Editing a minibinder against a bacterial SDR family oxidoreductase

The target is a bacterial SDR family oxidoreductase.

Target sequence: MSPHQGPSPVPAPEIWGQAAAPGAHAYHASKGALIMMSKNAAITYASDGIRVNSIQPGFIDTPLTQAQDPAINANIIGRLTPMKRAGTPLEVANGCLFLACDESSFMTGAELVIDGGYLAQ

Starting binder sequence: MKTLEEVVEELVKKFPKESIDERTDDGDGPTILVPKDGLRLVVSPSSKKQYEISEVKVDGDIIKVLLKEK

Every structure and effect described here comes from a computed prediction of the interface, not from a measurement.

Step 1 makes the replacements P30V, R40Y, S44A and S46Q in the starting binder, and the result is predicted to bind better. Binder positions 40, 44 and 46 lie along strand 3 and the following loop, and they keep their backbone hydrogen bonds to target Ile55, Arg51 and Gly49. Tyr40 rests on target Pro57, a good partner for an aromatic ring, whereas arginine lay against Ile55. Ala44 and Gln46 give up the serines' side-chain hydrogen bonds, and Val30 meets target Ala100 as proline did. No single replacement can take the credit, and all four pass into the parent, the best design so far.

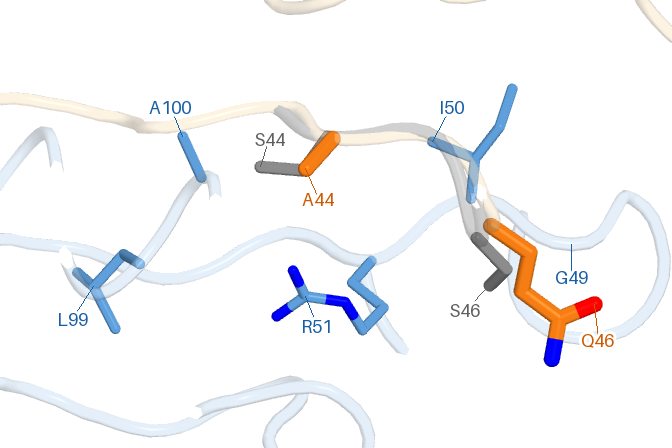
Binder S44A and S46Q near target Gly49, Arg51 and Leu99, with old side chains gray, new ones orange and target residues blue. These views use one predicted model apiece and draw its polar contacts as dashes; the text goes by what most predictions agree on, which may be fewer bonds.

Step 2 introduces E22D and P35L, and predicted binding improves. Binder position 22 has no lasting contact with the target in either form. On strand 2, Leu35 takes over proline's contact with target Leu34, while binder Pro16 gains target Met37 and binder Leu41 gains target Ser38 and Val52. Leucine may help this region settle against the target helix, although its effect is not isolated. Both replacements are kept.

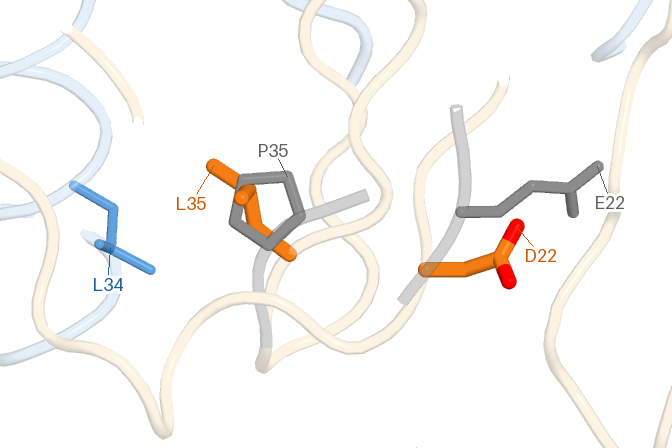
Binder P35L and E22D, shown with target Leu34.

Step 3 pairs K14R with I53A, giving a design predicted to bind worse. In the binder's helix, Lys14 donates a hydrogen bond to target Tyr45, whereas arginine only grazes Tyr45 and Met37. On strand 4, Ile53 covers target Ala93, Asn94 and Leu97, but the much shorter alanine scarcely reaches Leu97. Either the lost bond or the lost hydrophobic cover could be responsible. The parent stays as it is.

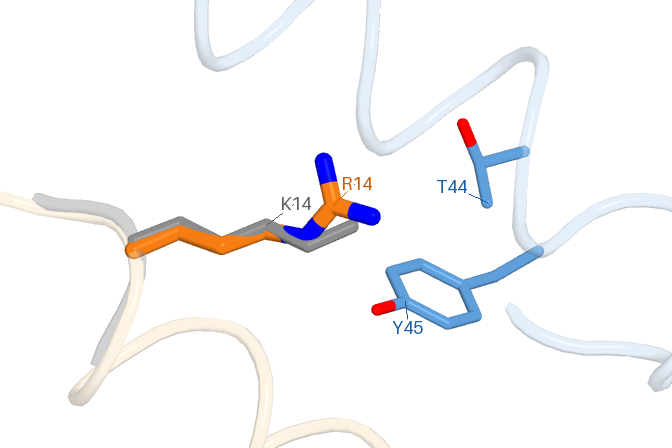
Binder K14R beside target Thr44 and Tyr45.

With D26T and P45I, the step 4 design is predicted to bind better. Binder position 26 makes no steady contact before or after, and Ile45, at the end of strand 3, only brushes target Gly49 and Ile50, much as proline did. Its neighbor Gln46, however, gains a hydrogen bond to target Arg51. Removing proline's backbone constraint may allow this, but the replaced residues' own contacts do not explain the gain. Both replacements join the parent.

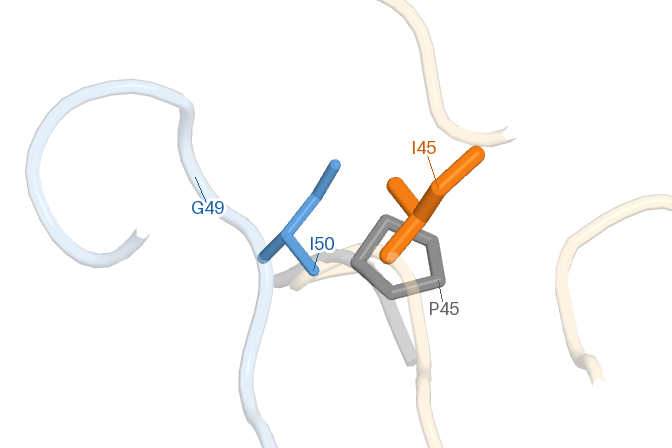
Binder P45I next to target Gly49 and Ile50.

Step 5 tries E10P and V42Y, and predicted binding is far worse. Binder Glu10 lies against target Tyr45 and hydrogen-bonds to it; proline loses that bond and generally disrupts helices. Binder Val42 sits against target Cys96 and Leu99. Tyrosine keeps these contacts, reaches Ala100 and bonds to the Cys96 backbone, yet binder Met1, Ile32 and Gln46 all lose packing. A distorted helix, crowding by the large ring, or both could account for this. Neither replacement is kept.

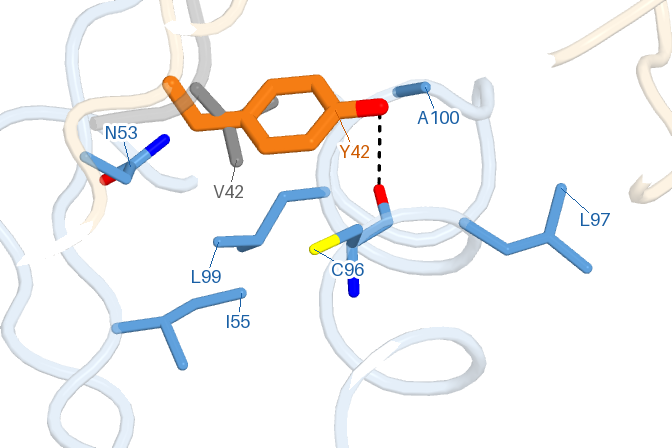
Binder V42Y among target Asn53, Cys96, Leu99 and Ala100.

Step 6 makes K49L and L67V, with little change in predicted binding. Binder loop position 49 only skims target Asp102 either way. On strand 5, the shorter Val67 nearly loses leucine's contact with target Leu97, and the salt bridge from binder Lys48 to target Asp102 also disappears. Neither contact appears essential, and the parent is retained.

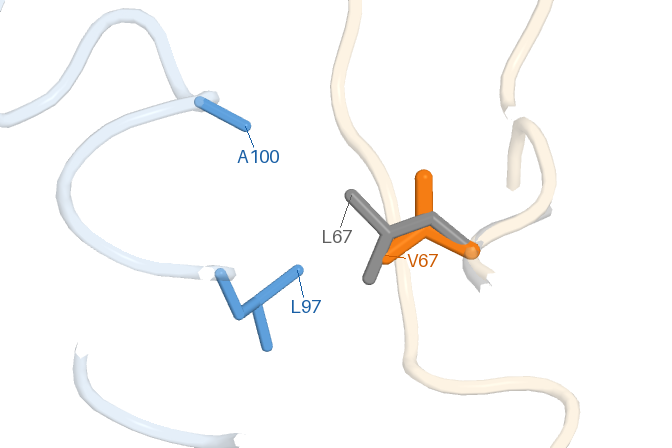
Binder L67V near target Leu97 and Ala100.

In step 7, K48R and I63V give a design predicted to bind about as well as the parent. Binder Arg48 keeps the positive charge but not the salt bridge to target Asp102, again suggesting that this pairing matters little. Val63 on strand 5 still reaches target Pro89 and Val92, so a smaller branched side chain seems sufficient there. The parent is unchanged.

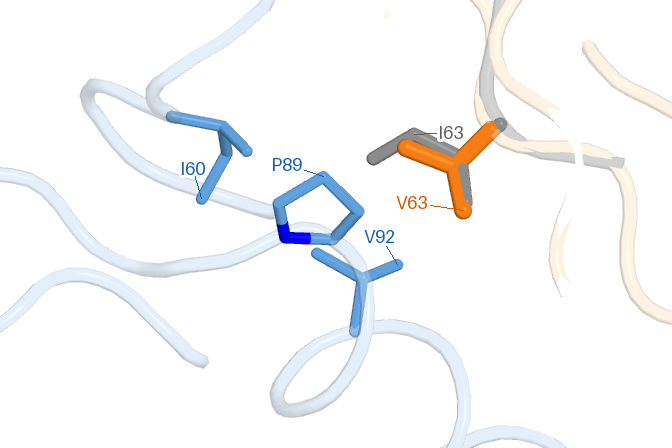
Binder I63V with target Ile60, Pro89 and Val92.

Step 8 combines K14Q and L39I, and predicted binding holds level. Binder Gln14 preserves the hydrogen bond to target Tyr45, which apparently needs no positive charge. On strand 3, Ile39 stays against target Leu34 and Ile35 while trading Ser54 and Gln56 for Lys31. Similar chemistry at both sites may explain the tie, and neither replacement is adopted.

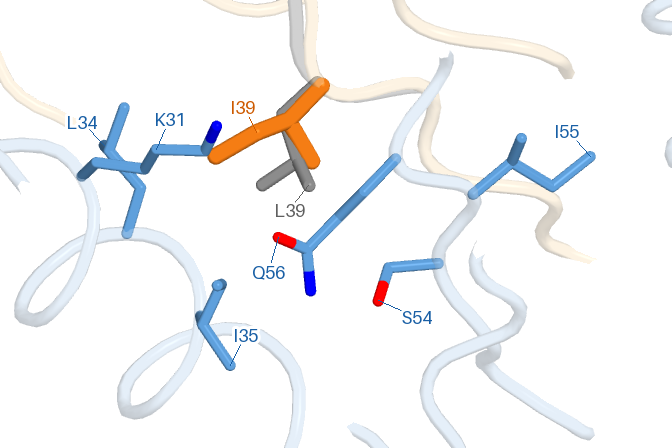
Binder L39I among target Lys31, Leu34, Ile35, Ser54 and Gln56.

Step 9 brings S19G and D37E, and the design is predicted to bind much the same. Binder Ser19 has only a faint contact with target Leu34 to lose. In another loop, binder Asp37 hydrogen-bonds to target Ser30 and, through its backbone, to Lys31. The longer glutamate drops those bonds and spreads over target Tyr27, Ser30, Lys31 and Leu34, perhaps an even exchange. The parent stands.

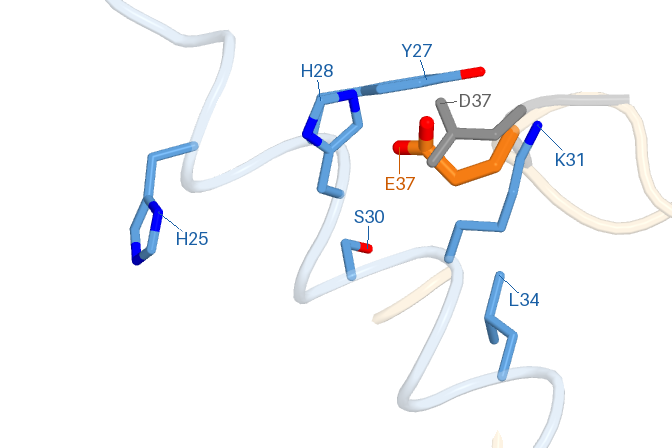
Binder D37E near target Tyr27, Ser30, Lys31 and Leu34.

Step 10 tests D37Y and V56F, which leave predicted binding essentially unchanged. Like glutamate, binder Tyr37 exchanges aspartate's hydrogen bonds for broader packing. On strand 4, Phe56 keeps valine's contact with target Pro89 but meets Leu90 instead of Ala93. The larger rings rearrange contacts without an evident net benefit and are not carried forward.

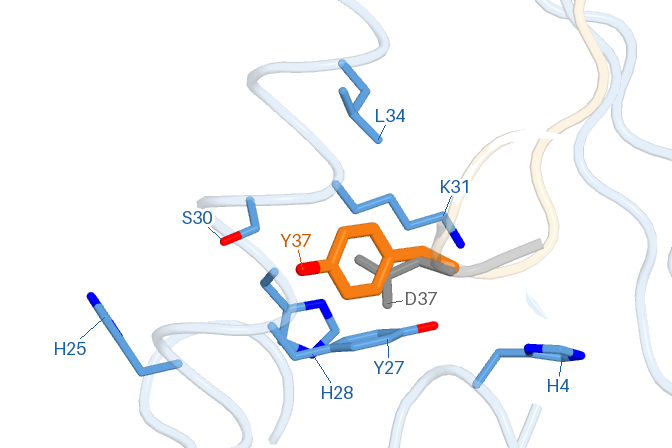
Binder D37Y alongside target Tyr27, Ser30, Lys31 and Leu34.

Step 11 makes L4R, K14L, Y51N and I63V, and the design is predicted to bind worse. In the binder's helix, Arg4 largely loses leucine's hydrophobic contact with target Ile50, and Leu14 cannot hydrogen-bond to target Tyr45 through its side chain. On strand 4, Asn51 hardly reaches target Ala100 and Cys101, where the tyrosine rested. Val63 keeps its contacts and was tolerated in step 7, so the other three replacements are likelier causes. All four are set aside.

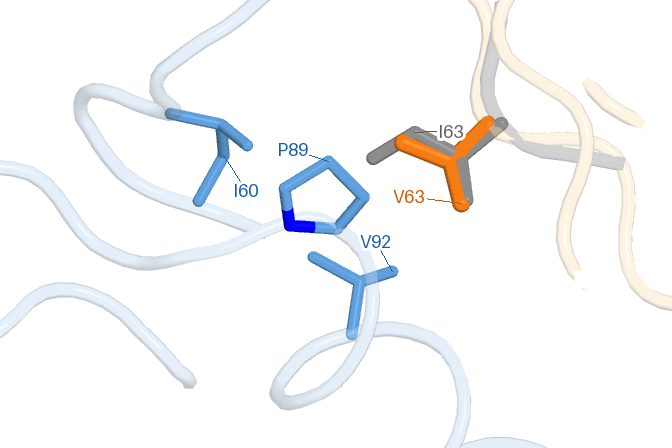
Binder I63V beside target Ile60, Pro89 and Val92.

Step 12 introduces K14R, V43L, E52L and I53F, with no clear shift in predicted binding. Binder Arg14 again loses the bond to target Tyr45, Leu43 keeps valine's contact with target Val52, and position 52 stays marginal. Phe53 covers the same target residues as isoleucine and adds Leu90. This points to I53A as the likelier problem in step 3, though phenylalanine could be offsetting a cost of arginine here. The parent remains in place.

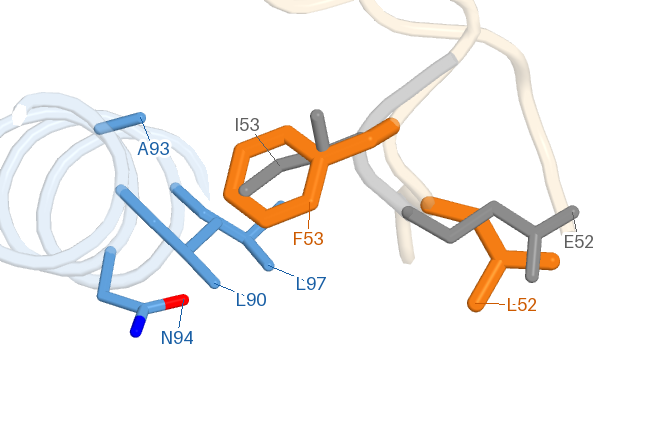
Binder I53F and E52L with target Leu90, Ala93, Asn94 and Leu97.

For step 13, D37Q and V43L yield a design predicted to bind about equally well. Binder Gln37 lies against target Lys31 and Leu34 without aspartate's hydrogen bonds, and Leu43 again meets target Val52. Together with steps 9 and 10, this suggests that position 37 accepts quite varied side chains. Neither replacement enters the parent.

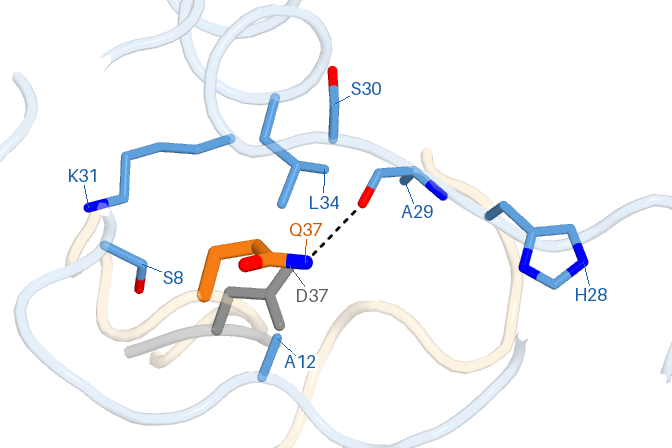
Binder D37Q near target Ser30, Lys31 and Leu34.

Step 14 applies E5K and F15L, and predicted binding hardly moves. The charge reversal at binder position 5 falls where the helix makes no regular contact with the target. In the following loop, Leu15 keeps phenylalanine's contact with target Met37 but loses Leu34, so a smaller hydrophobic group may be enough. The same parent continues.

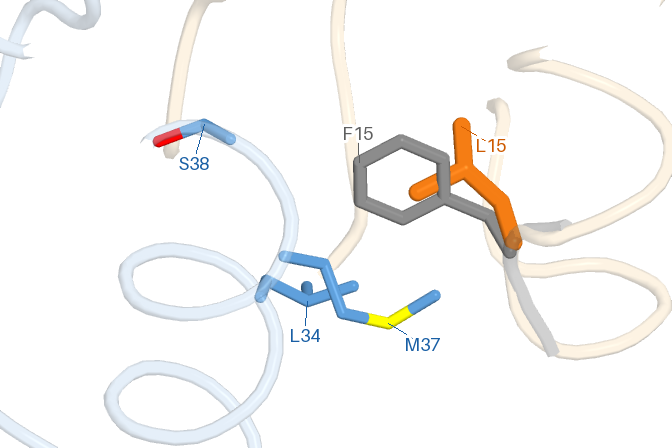
Binder F15L with target Leu34, Met37 and Ser38.

Step 15 makes M1K and G38A, and the design is predicted to bind about as well as before. At the binder's N-terminus, lysine lies against target Asp48 as methionine did, with no salt bridge despite the opposite charges. Binder Ala38, like glycine, only skirts target Ile55 and Pro57. The similar contacts fit the outcome, and the parent is kept.

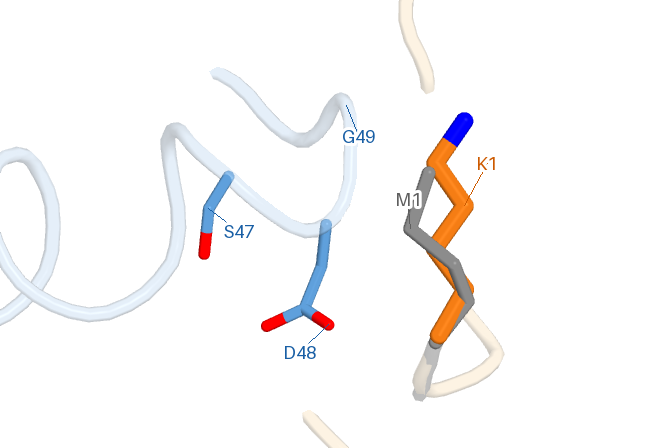
Binder M1K beside target Ser47, Asp48 and Gly49.

Step 16 combines Q46M, I53R, V58T and D61E, and the result is predicted to bind far worse. Binder Met46 loses glutamine's hydrogen bonds to target Gly49, Arg51 and Ser105, merely resting on Ser105. Arg53 brings a charge to a largely hydrophobic patch and retains only target Leu97. Thr58 keeps target Pro63 but loses Thr62 and Pro89, while Glu61 meets target Leu64 as aspartate did. The losses at binder positions 46, 53 and 58 are all plausible causes and cannot be separated. These replacements are discarded.

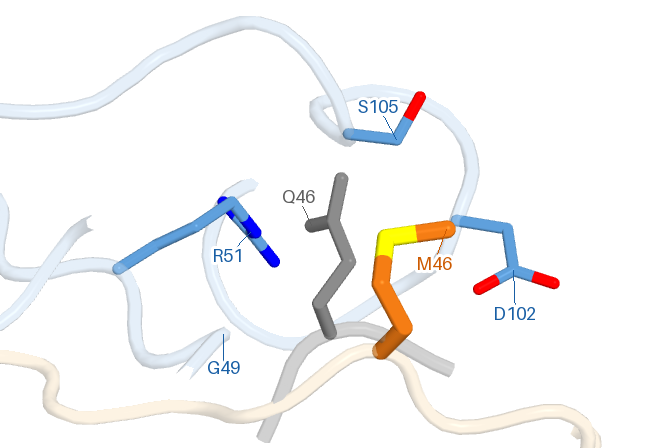
Binder Q46M among target Gly49, Arg51, Asp102 and Ser105.

The best design overall is the parent formed in step 4, carrying E22D, D26T, P30V, P35L, R40Y, S44A, P45I and S46Q. It is predicted to bind far better than the starting binder, and its interface is modelled with confidence.

Final binder sequence: MKTLEEVVEELVKKFPKESIDDRTDTGDGVTILVLKDGLYLVVAIQSKKQYEISEVKVDGDIIKVLLKEK

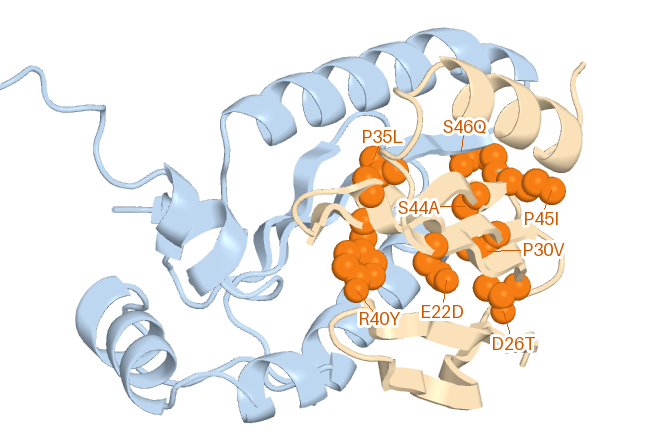
The whole final complex, with the target pale blue, the binder pale orange and side chains that differ from the start as orange spheres.

For this target, the predictions favor a binder strand that pairs with the target's own, with backbone hydrogen bonds from binder positions 40, 42, 44 and 46 to target Ile55, Asn53, Arg51 and Gly49. Hydrophobic or aromatic side chains line positions 39 to 43, with a compact valine at 42, and glutamine at 46 adds polar bonds. Every improving step also removes a proline from a binder strand, at 30, 35 or 45, though always alongside other replacements.

Around that strand, the predictions favor a sizable hydrophobic residue at binder position 53, such as isoleucine or phenylalanine, over target Ala93 and Leu97, supported by binder Tyr51, Val58 and nonpolar residues at 56 and 63. They also favor an intact binder helix, with Leu4 against target Ile50 and hydrogen-bonding residues at 10 and 14 near target Tyr45. Binder position 37 and the Lys48 salt bridge appear to allow more freedom.

The designs predicted to bind worse contain proline in the helix, a bulky ring at 42, a tiny or charged residue at 53, polar residues in place of the packing at 4, 51 or 58, or nonpolar ones at 14 or 46. These are the changes to avoid, bearing in mind that each is seen only in combination with others.